Designing a minibinder against the sulfur carrier protein CysO

The target is CysO, a small sulfur carrier protein from Chloroflexota.

Target sequence: MAKVRLAPVLRSFAGGSKIVNAQGDTLGALLTNLYQSYPSLKEQIQPEQELSRFVNVYVDDQDVRYLQGLETPVSESATVTLLPAMAGGR

The site spans strand residues R5, L6, Y58 and T81 to P84, helical residues P8 and R11, and loop residues A7, K18, D61, Q62 and A85 to A87.

Starting minibinder, 72 residues: SEEEEAERALRLATLRRAVLANKRENERMLEYLRAREGGENGEEVAKAIKAVEDEQEWLQELLDDLDERLRQ

A model of the two together, with the target as the first chain:
Amino acid sequence: MAKVRLAPVLRSFAGGSKIVNAQGDTLGALLTNLYQSYPSLKEQIQPEQELSRFVNVYVDDQDVRYLQGLETPVSESATVTLLPAMAGGR
Amino acid sequence: SEEEEAERALRLATLRRAVLANKRENERMLEYLRAREGGENGEEVAKAIKAVEDEQEWLQELLDDLDERLRQ
């Protein structure tokens, strides 16, 4: 299972956990699996079809915006990091 | 190989830059909030300050981890 590192602002939506596990072959599938365990995280990370503009997602230290976004492959040993994004995309 | 090491270093450096950018934005936000600390919404402002400070602490931990990994 991949590990998901949560910024402090997100931890209350996952029972206070700093790291949680999730399964999925792509980022999108992994996030859907995560929301089944922690439904409140969906509103923070992906309130609609696309990722929130207020969060940046890294798979193994790579920003998924420069990969395949939600279609980015995720291995079972991957680490996913959720980092707050700067307002206005700067 | 040298190519694989360079790619790993670039990935780590790119994330490190994003972490630093978040820290700078949070520093600006703290300046804004602290200027309002004695005002009419002092309790709400104090809560916001604490939340941003907690995020800064986490970002520092992530930065320290990235710096350690870049040395390896």
């Amino acid at each position: 299972m991949a590990k998901v590192r949560l910024a402090p602002v997100l931890r209350s939506f996952a029972g206070g956990s700093k790291i949680v596990n999730a399964q999925g072959d792509t980022l999108g599938a992994l996030l859907t699996n995560l929301y089944q365990s922690y439904p409140s995280l969906k509103e923070q990370i992906q309130p609609e079809q696309e990722l929130s503009r207020f969060v940046n997602v890294y798979v193994d230290d790579q920003d998924v915006r420069y990969l395949q976004g939600l279609e980015t492959p995720v291995s079972e040993s991957a680490t996913v990091t959720l980092l707050p994004a700067m307002a206005g995309g700067r | 190989s040298e190519e694989e090491e360079a790619e790993r270093a670039l990935r780590l450096a790119t994330l490190r830059r994003a972490v630093l950018a978040n820290k700078r934005e949070n520093e600006r936000m703290l300046e804004y909030l602290r200027a309002r600390e004695g005002g009419e919404n002092g309790e709400e402002v104090a809560k916001a300050i604490k939340a941003v400070e907690d995020e800064q602490e986490w970002l520092q931990e992530l930065l320290d981890d990235l710096d350690e990994r870049l040395r390896q």

All structures and outcomes here come from computation, and none is confirmed by experiment. Every replacement is made in the binder, and each variant is compared with the working design, the best so far. Initially this is the starting sequence, which has no reliable placement on CysO.

1. Problem: Is it correct to say that L15F outperforms the working design in predicted binding? Solution: Correct; it does, and it becomes the working design. The binder now has a defined placement, with F15 in helix 1 resting against target Y58, D61 and T81. The aromatic ring probably offers the tyrosine and its neighbours a broader surface than leucine does.

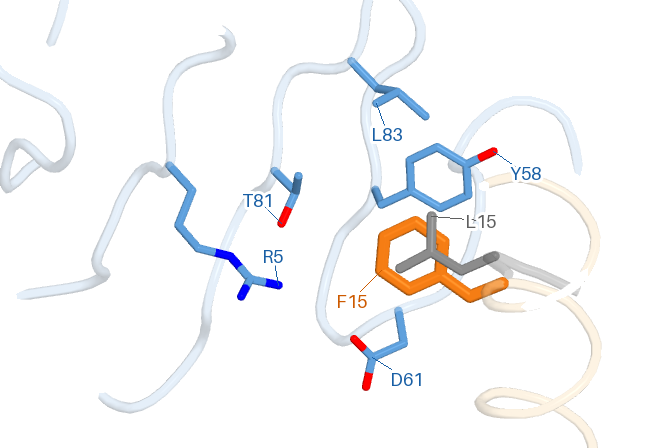
L15F, with the old side chain gray, the new one orange, and target R5, Y58, D61, T81 and L83 blue. Throughout, dashed lines are the polar contacts of just the one model drawn; the text follows the consensus of the predictions, so the two can differ.

2. Problem: What verdict would you give E55Q, L62E and R69V together? Solution: Unfavourable; predicted binding falls sharply, and the variant is dropped. In the working design's helix 2, E55 lies against target P84, L62 grazes target R5, T81 and L83, and R69 forms a salt bridge with target D61. The variant has no dependable placement. Losing the bridge or putting a charge beside target L83 could be responsible, but the effects cannot be separated here.

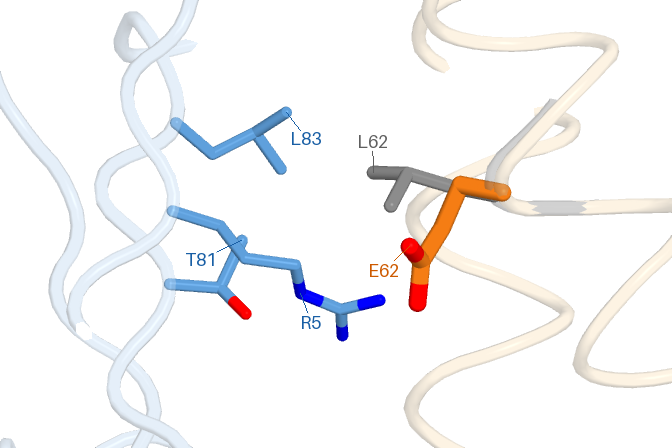
L62E with target R5, T81 and L83.

3. Problem: Would A18V be a gain or a loss for binding? Solution: A predicted gain, and it is kept. In helix 1, A18 only brushes target Y58, while V18 brushes both Y58 and R90. Binder F15 loses its contact with target T81. Valine may fill a small space better, though such light contacts explain little.

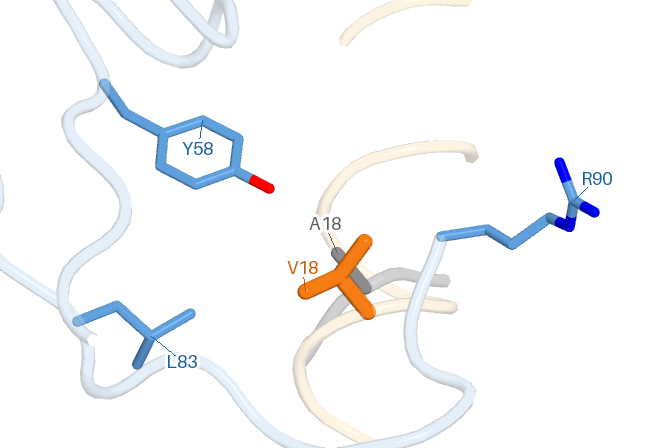
A18V with target Y58, L83 and R90.

4. Problem: Do V18A, N22R and E25R compromise recognition of the target? Solution: Yes, predicted recognition suffers badly, and the working design stands. Binder N22 and E25, in helix 1, both lie against target M86. R25 keeps that contact, while R22 meets target L83 and hydrogen bonds to the P84 backbone. Binder L62 and D65 engage target R5, but binder A21 and E55 lose their packing against M86 and P84, respectively. Undoing the helpful valine probably contributes, and the arginines' share is unknown.

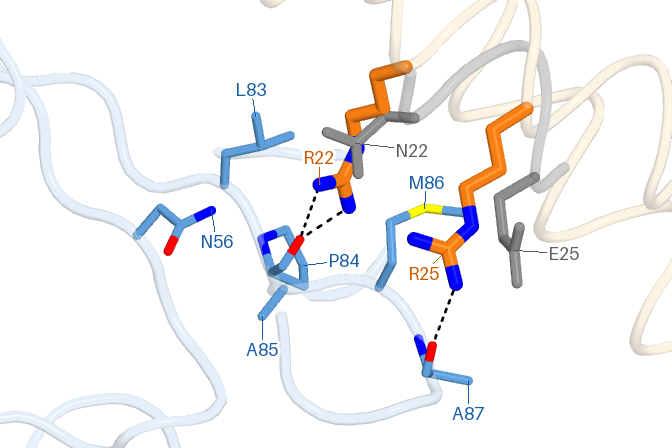
N22R and E25R with target N56 and L83 to A87.

5. Problem: Is it correct to say that V18Y outperforms the working design? Solution: Incorrect; it is predicted to bind far worse, so V18 stays. Valine's light contacts with target Y58 and R90 give way to an uncertain placement of the whole binder. Since valine beats both alanine and tyrosine, the position seems to have room for only a modest side chain.

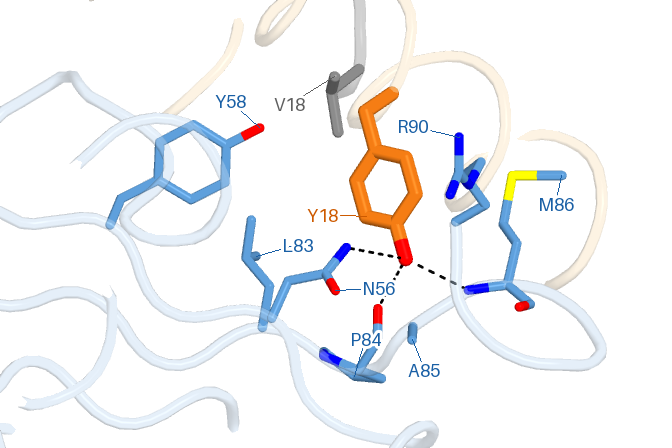
V18Y with target residues including Y58, L83 and R90.

6. Problem: What verdict would you give R69H? Solution: Unfavourable; modelled binding drops steeply, and R69 is retained. This helix 2 arginine pairs with target D61, despite sitting near the positive charge of target R5. Histidine is shorter and mostly neutral, so it probably cannot sustain the salt bridge, and the variant finds no reliable position.

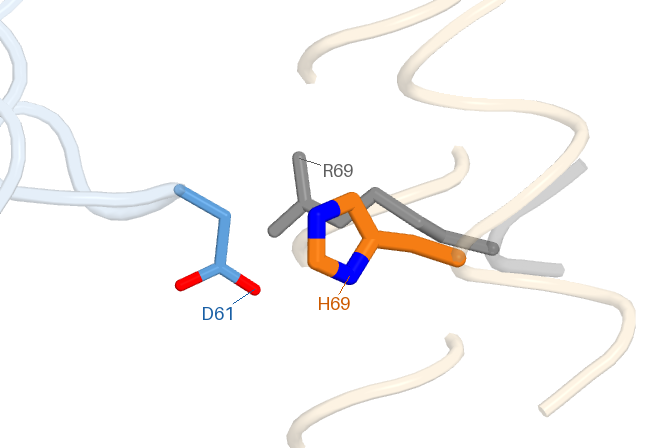
R69H with target D61.

7. Problem: Would L12Y with L62D be a gain or a loss? Solution: A large predicted loss, and neither is kept. Binder L12, in helix 1, rests on target D61, and binder L62 skims target R5 and T81. With both replaced, the placement becomes uncertain. Both variants with an acid at position 62 fare badly, but each carries other changes, and the bulky tyrosine could equally be at fault here.

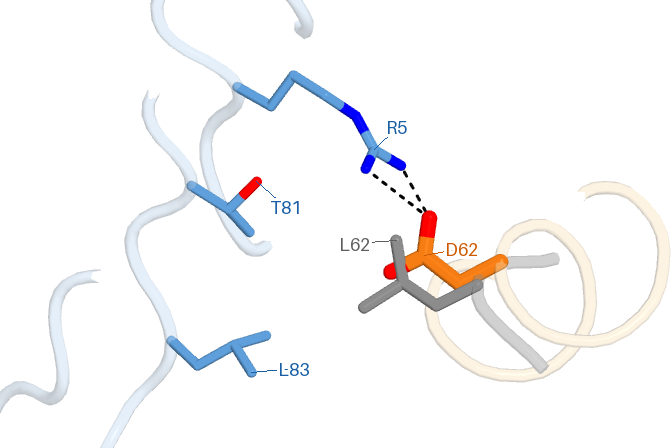
L62D with target R5, T81 and L83.

8. Problem: Do R11E, V18I and E25Q compromise recognition? Solution: Yes, severely in the prediction, and the variant is discarded. The original helix 1 residues reach target Q62, Y58 and M86, respectively, whereas the variant cannot be placed with confidence. Glutamate at binder position 11 might be repelled by target D61, or isoleucine might crowd position 18, but neither is tested alone.

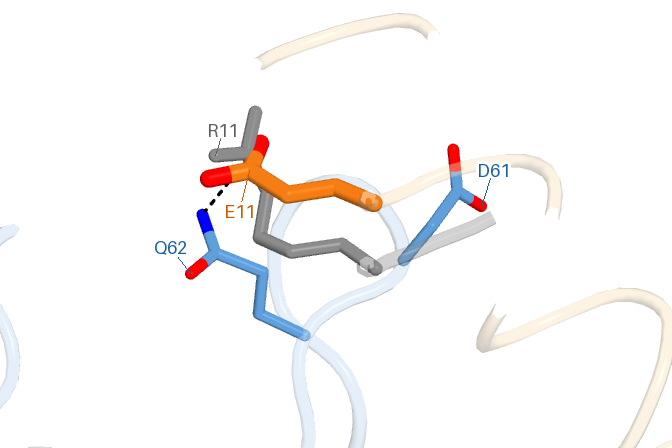
Binder R11E with target D61 and Q62.

9. Problem: Is it correct to say that R69V alone outperforms the working design? Solution: Incorrect; predicted binding is far weaker, and R69 stays. Valine cannot form the salt bridge to target D61, and no dependable complex emerges. Together with R69H, this suggests that the long, positive side chain is an anchor. It also shows that R69V could suffice to explain variant 2.

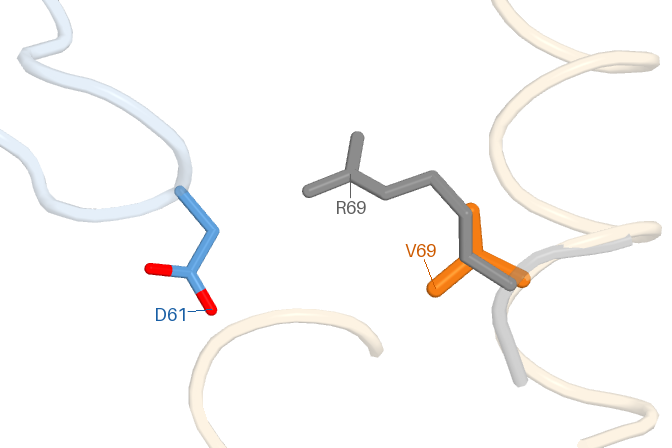
R69V with target D61.

10. Problem: What verdict would you give N22K? Solution: Favourable; predicted binding goes up, and K22 joins the working design. Where asparagine lies against target M86, lysine lies along L83 and hydrogen bonds to the P84 backbone. Its hydrocarbon stem plausibly suits the leucine, and its amine an exposed carbonyl. Binder D65 gains a salt bridge to target R5, while binder A21 and E55 loosen from M86 and P84. Arginine makes similar contacts in variant 4, so these contacts alone do not guarantee a gain.

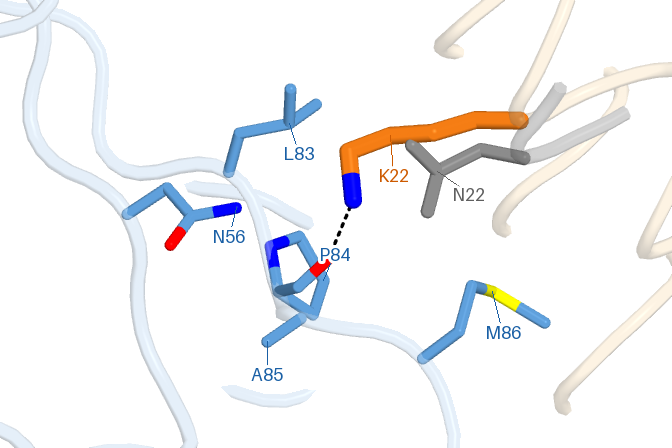
N22K with target N56 and L83 to M86.

11. Problem: Would V52I with E55F be a gain or a loss? Solution: A predicted gain, and both carry forward. In helix 2, V52 has no lasting target contact and E55 only grazes target P8 and P84. Now I52 meets target M86, and F55 covers L83, P84 and M86. Binder W58 also settles against target R5, while binder E25 eases off M86. Larger nonpolar side chains appear to suit this hydrophobic stretch, though the credit belongs to the pair.

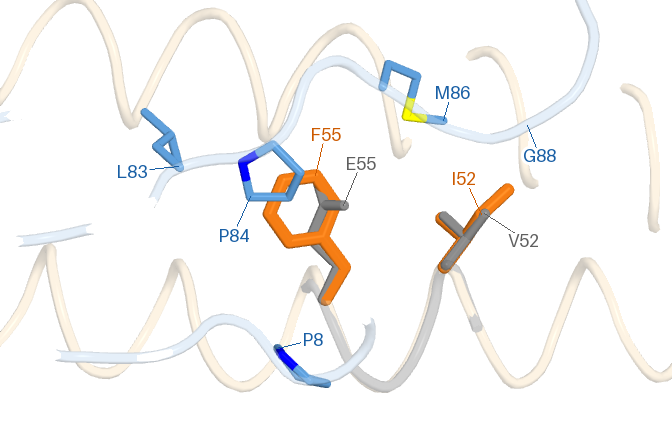
E55F and V52I with target P8, L83, P84, M86 and G88.

12. Problem: Do K22R, E25R and F55D compromise recognition? Solution: Yes, modelled recognition is much poorer, and none is adopted. R22 keeps lysine's contact with target L83 and adds M86 and a hydrogen bond to the P84 backbone, which K22 no longer shows in the working design. R25 also sits more firmly on M86. However, D55 merely brushes target P8, abandoning the patch that phenylalanine covers, and binder W58 loses its packing on target R5. The lost hydrophobic cover may outweigh the additions.

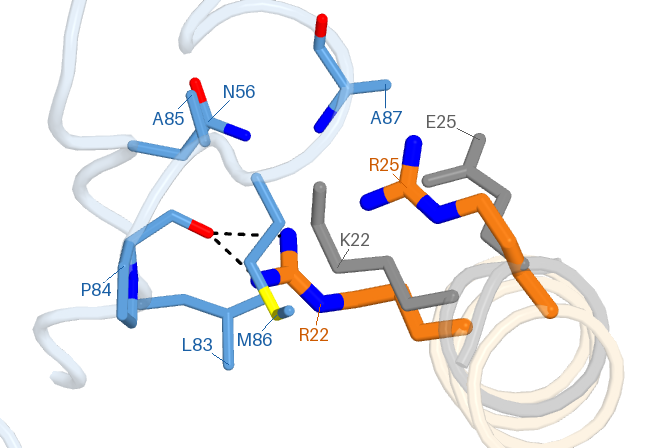
K22R and E25R with target N56 and L83 to A87.

13. Problem: Is it correct to say that the F15L, K22R and F55E variant outperforms the working design? Solution: Incorrect; it is expected to bind far worse and is set aside. L15 still meets target Y58 and D61, and R22 adds target A85 and the P84 backbone to its L83 contact. E55 only skims target P8 and P84, and binder E61 loses its salt bridge to target K18. Removing both aromatic rings is a likely cause, although a cost from R22 cannot be excluded.

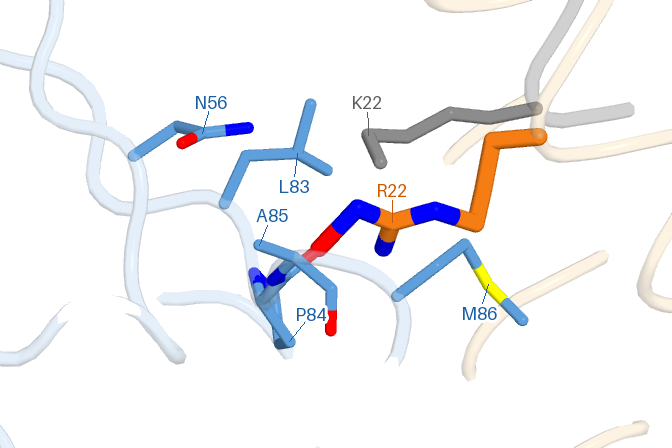
K22R with target N56 and L83 to M86.

14. Problem: What verdict would you give E5K with M29A? Solution: Neutral; predicted binding is about flat, and the working design is unchanged. In helix 1, position 5 has no persistent target contact with either charge, and A29 gives up only methionine's faint touch on target G88. Both positions seem peripheral.

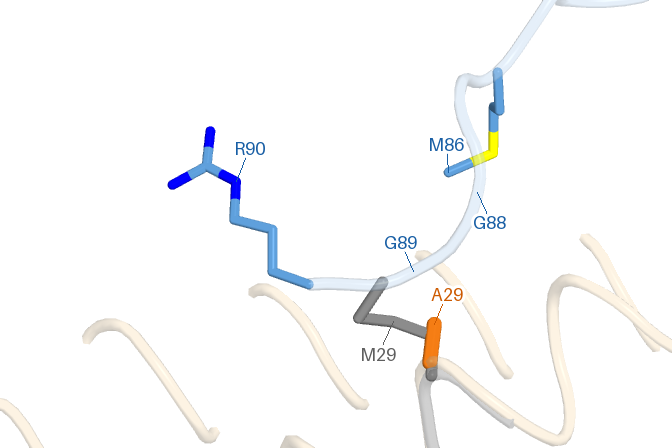
M29A with target M86, G88, G89 and R90.

15. Problem: Would R11S be a gain or a loss? Solution: A predicted loss, so binder R11 stays. Arginine lies against target Q62, whereas serine hydrogen bonds to it. Binder I52 and F55 pick up target A87, but binder W58 loses its packing on target R5. A small polar group may be a poor substitute for arginine's long surface and its positive charge near an acidic loop.

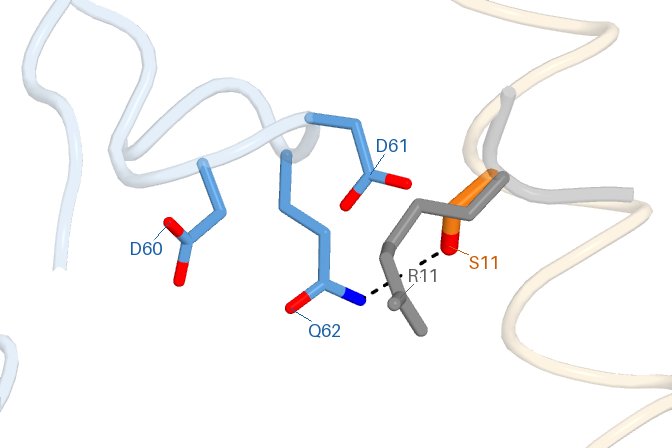
Binder R11S with target D60, D61 and Q62.

16. Problem: Do L12I, E37L and L66A compromise recognition? Solution: No, predicted recognition improves, and all three are kept. I12 touches target D61 more lightly than leucine does, A66 in helix 2 gives up a faint contact with the same residue, and loop position 37 has no steady target contact before or after. Binder I52 and F55 gain target A87, but they also do so in variant 15, so the contacts do not clearly explain the improvement.

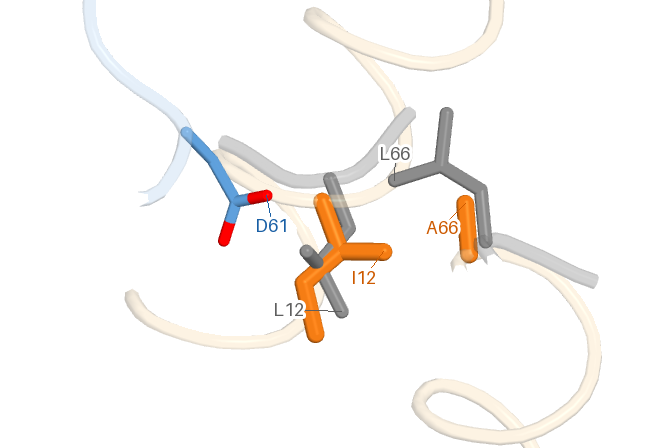
L12I and L66A with target D61.

The best design overall is variant 16, which carries L12I, L15F, A18V, N22K, E37L, V52I, E55F and L66A. It has a confidently modelled interface and is predicted to bind far better than the start.

Final sequence: SEEEEAERALRIATFRRVVLAKKRENERMLEYLRARLGGENGEEVAKAIKAIEDFQEWLQELLDDADERLRQ

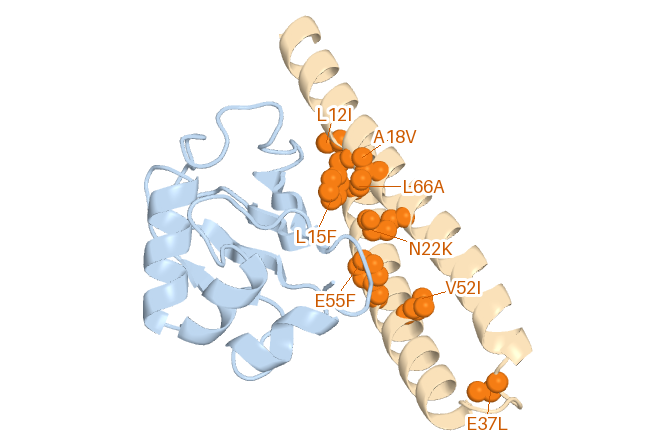
The final complex, with the target pale blue, the binder pale orange and side chains that differ from the start as orange spheres.

Against CysO, the predictions favour a nonpolar centre flanked by charge pairs. Helix 1 does best with an aromatic F15 against target Y58 and D61, a compact valine at 18, a long R11 against target Q62, and K22 along target L83, where it finally hydrogen bonds to the A85 backbone. In helix 2, hydrophobic I52 and F55 together cover target L83, P84 and A87, and R69 forms a salt bridge with target D61. Binder W58 spans target R5 to P8, T81 and L83, binder D54 meets P8, and binder E61 and D65 pair with target K18 and R5, although these four positions are never varied. Binder L62 also rests on target R5.

The predictions argue against histidine or valine at binder position 69, tyrosine at 18 and serine at 11. Acids at 11, 55 or 62 and arginines at 22 or 25 also look unpromising, though that evidence comes only from combined replacements.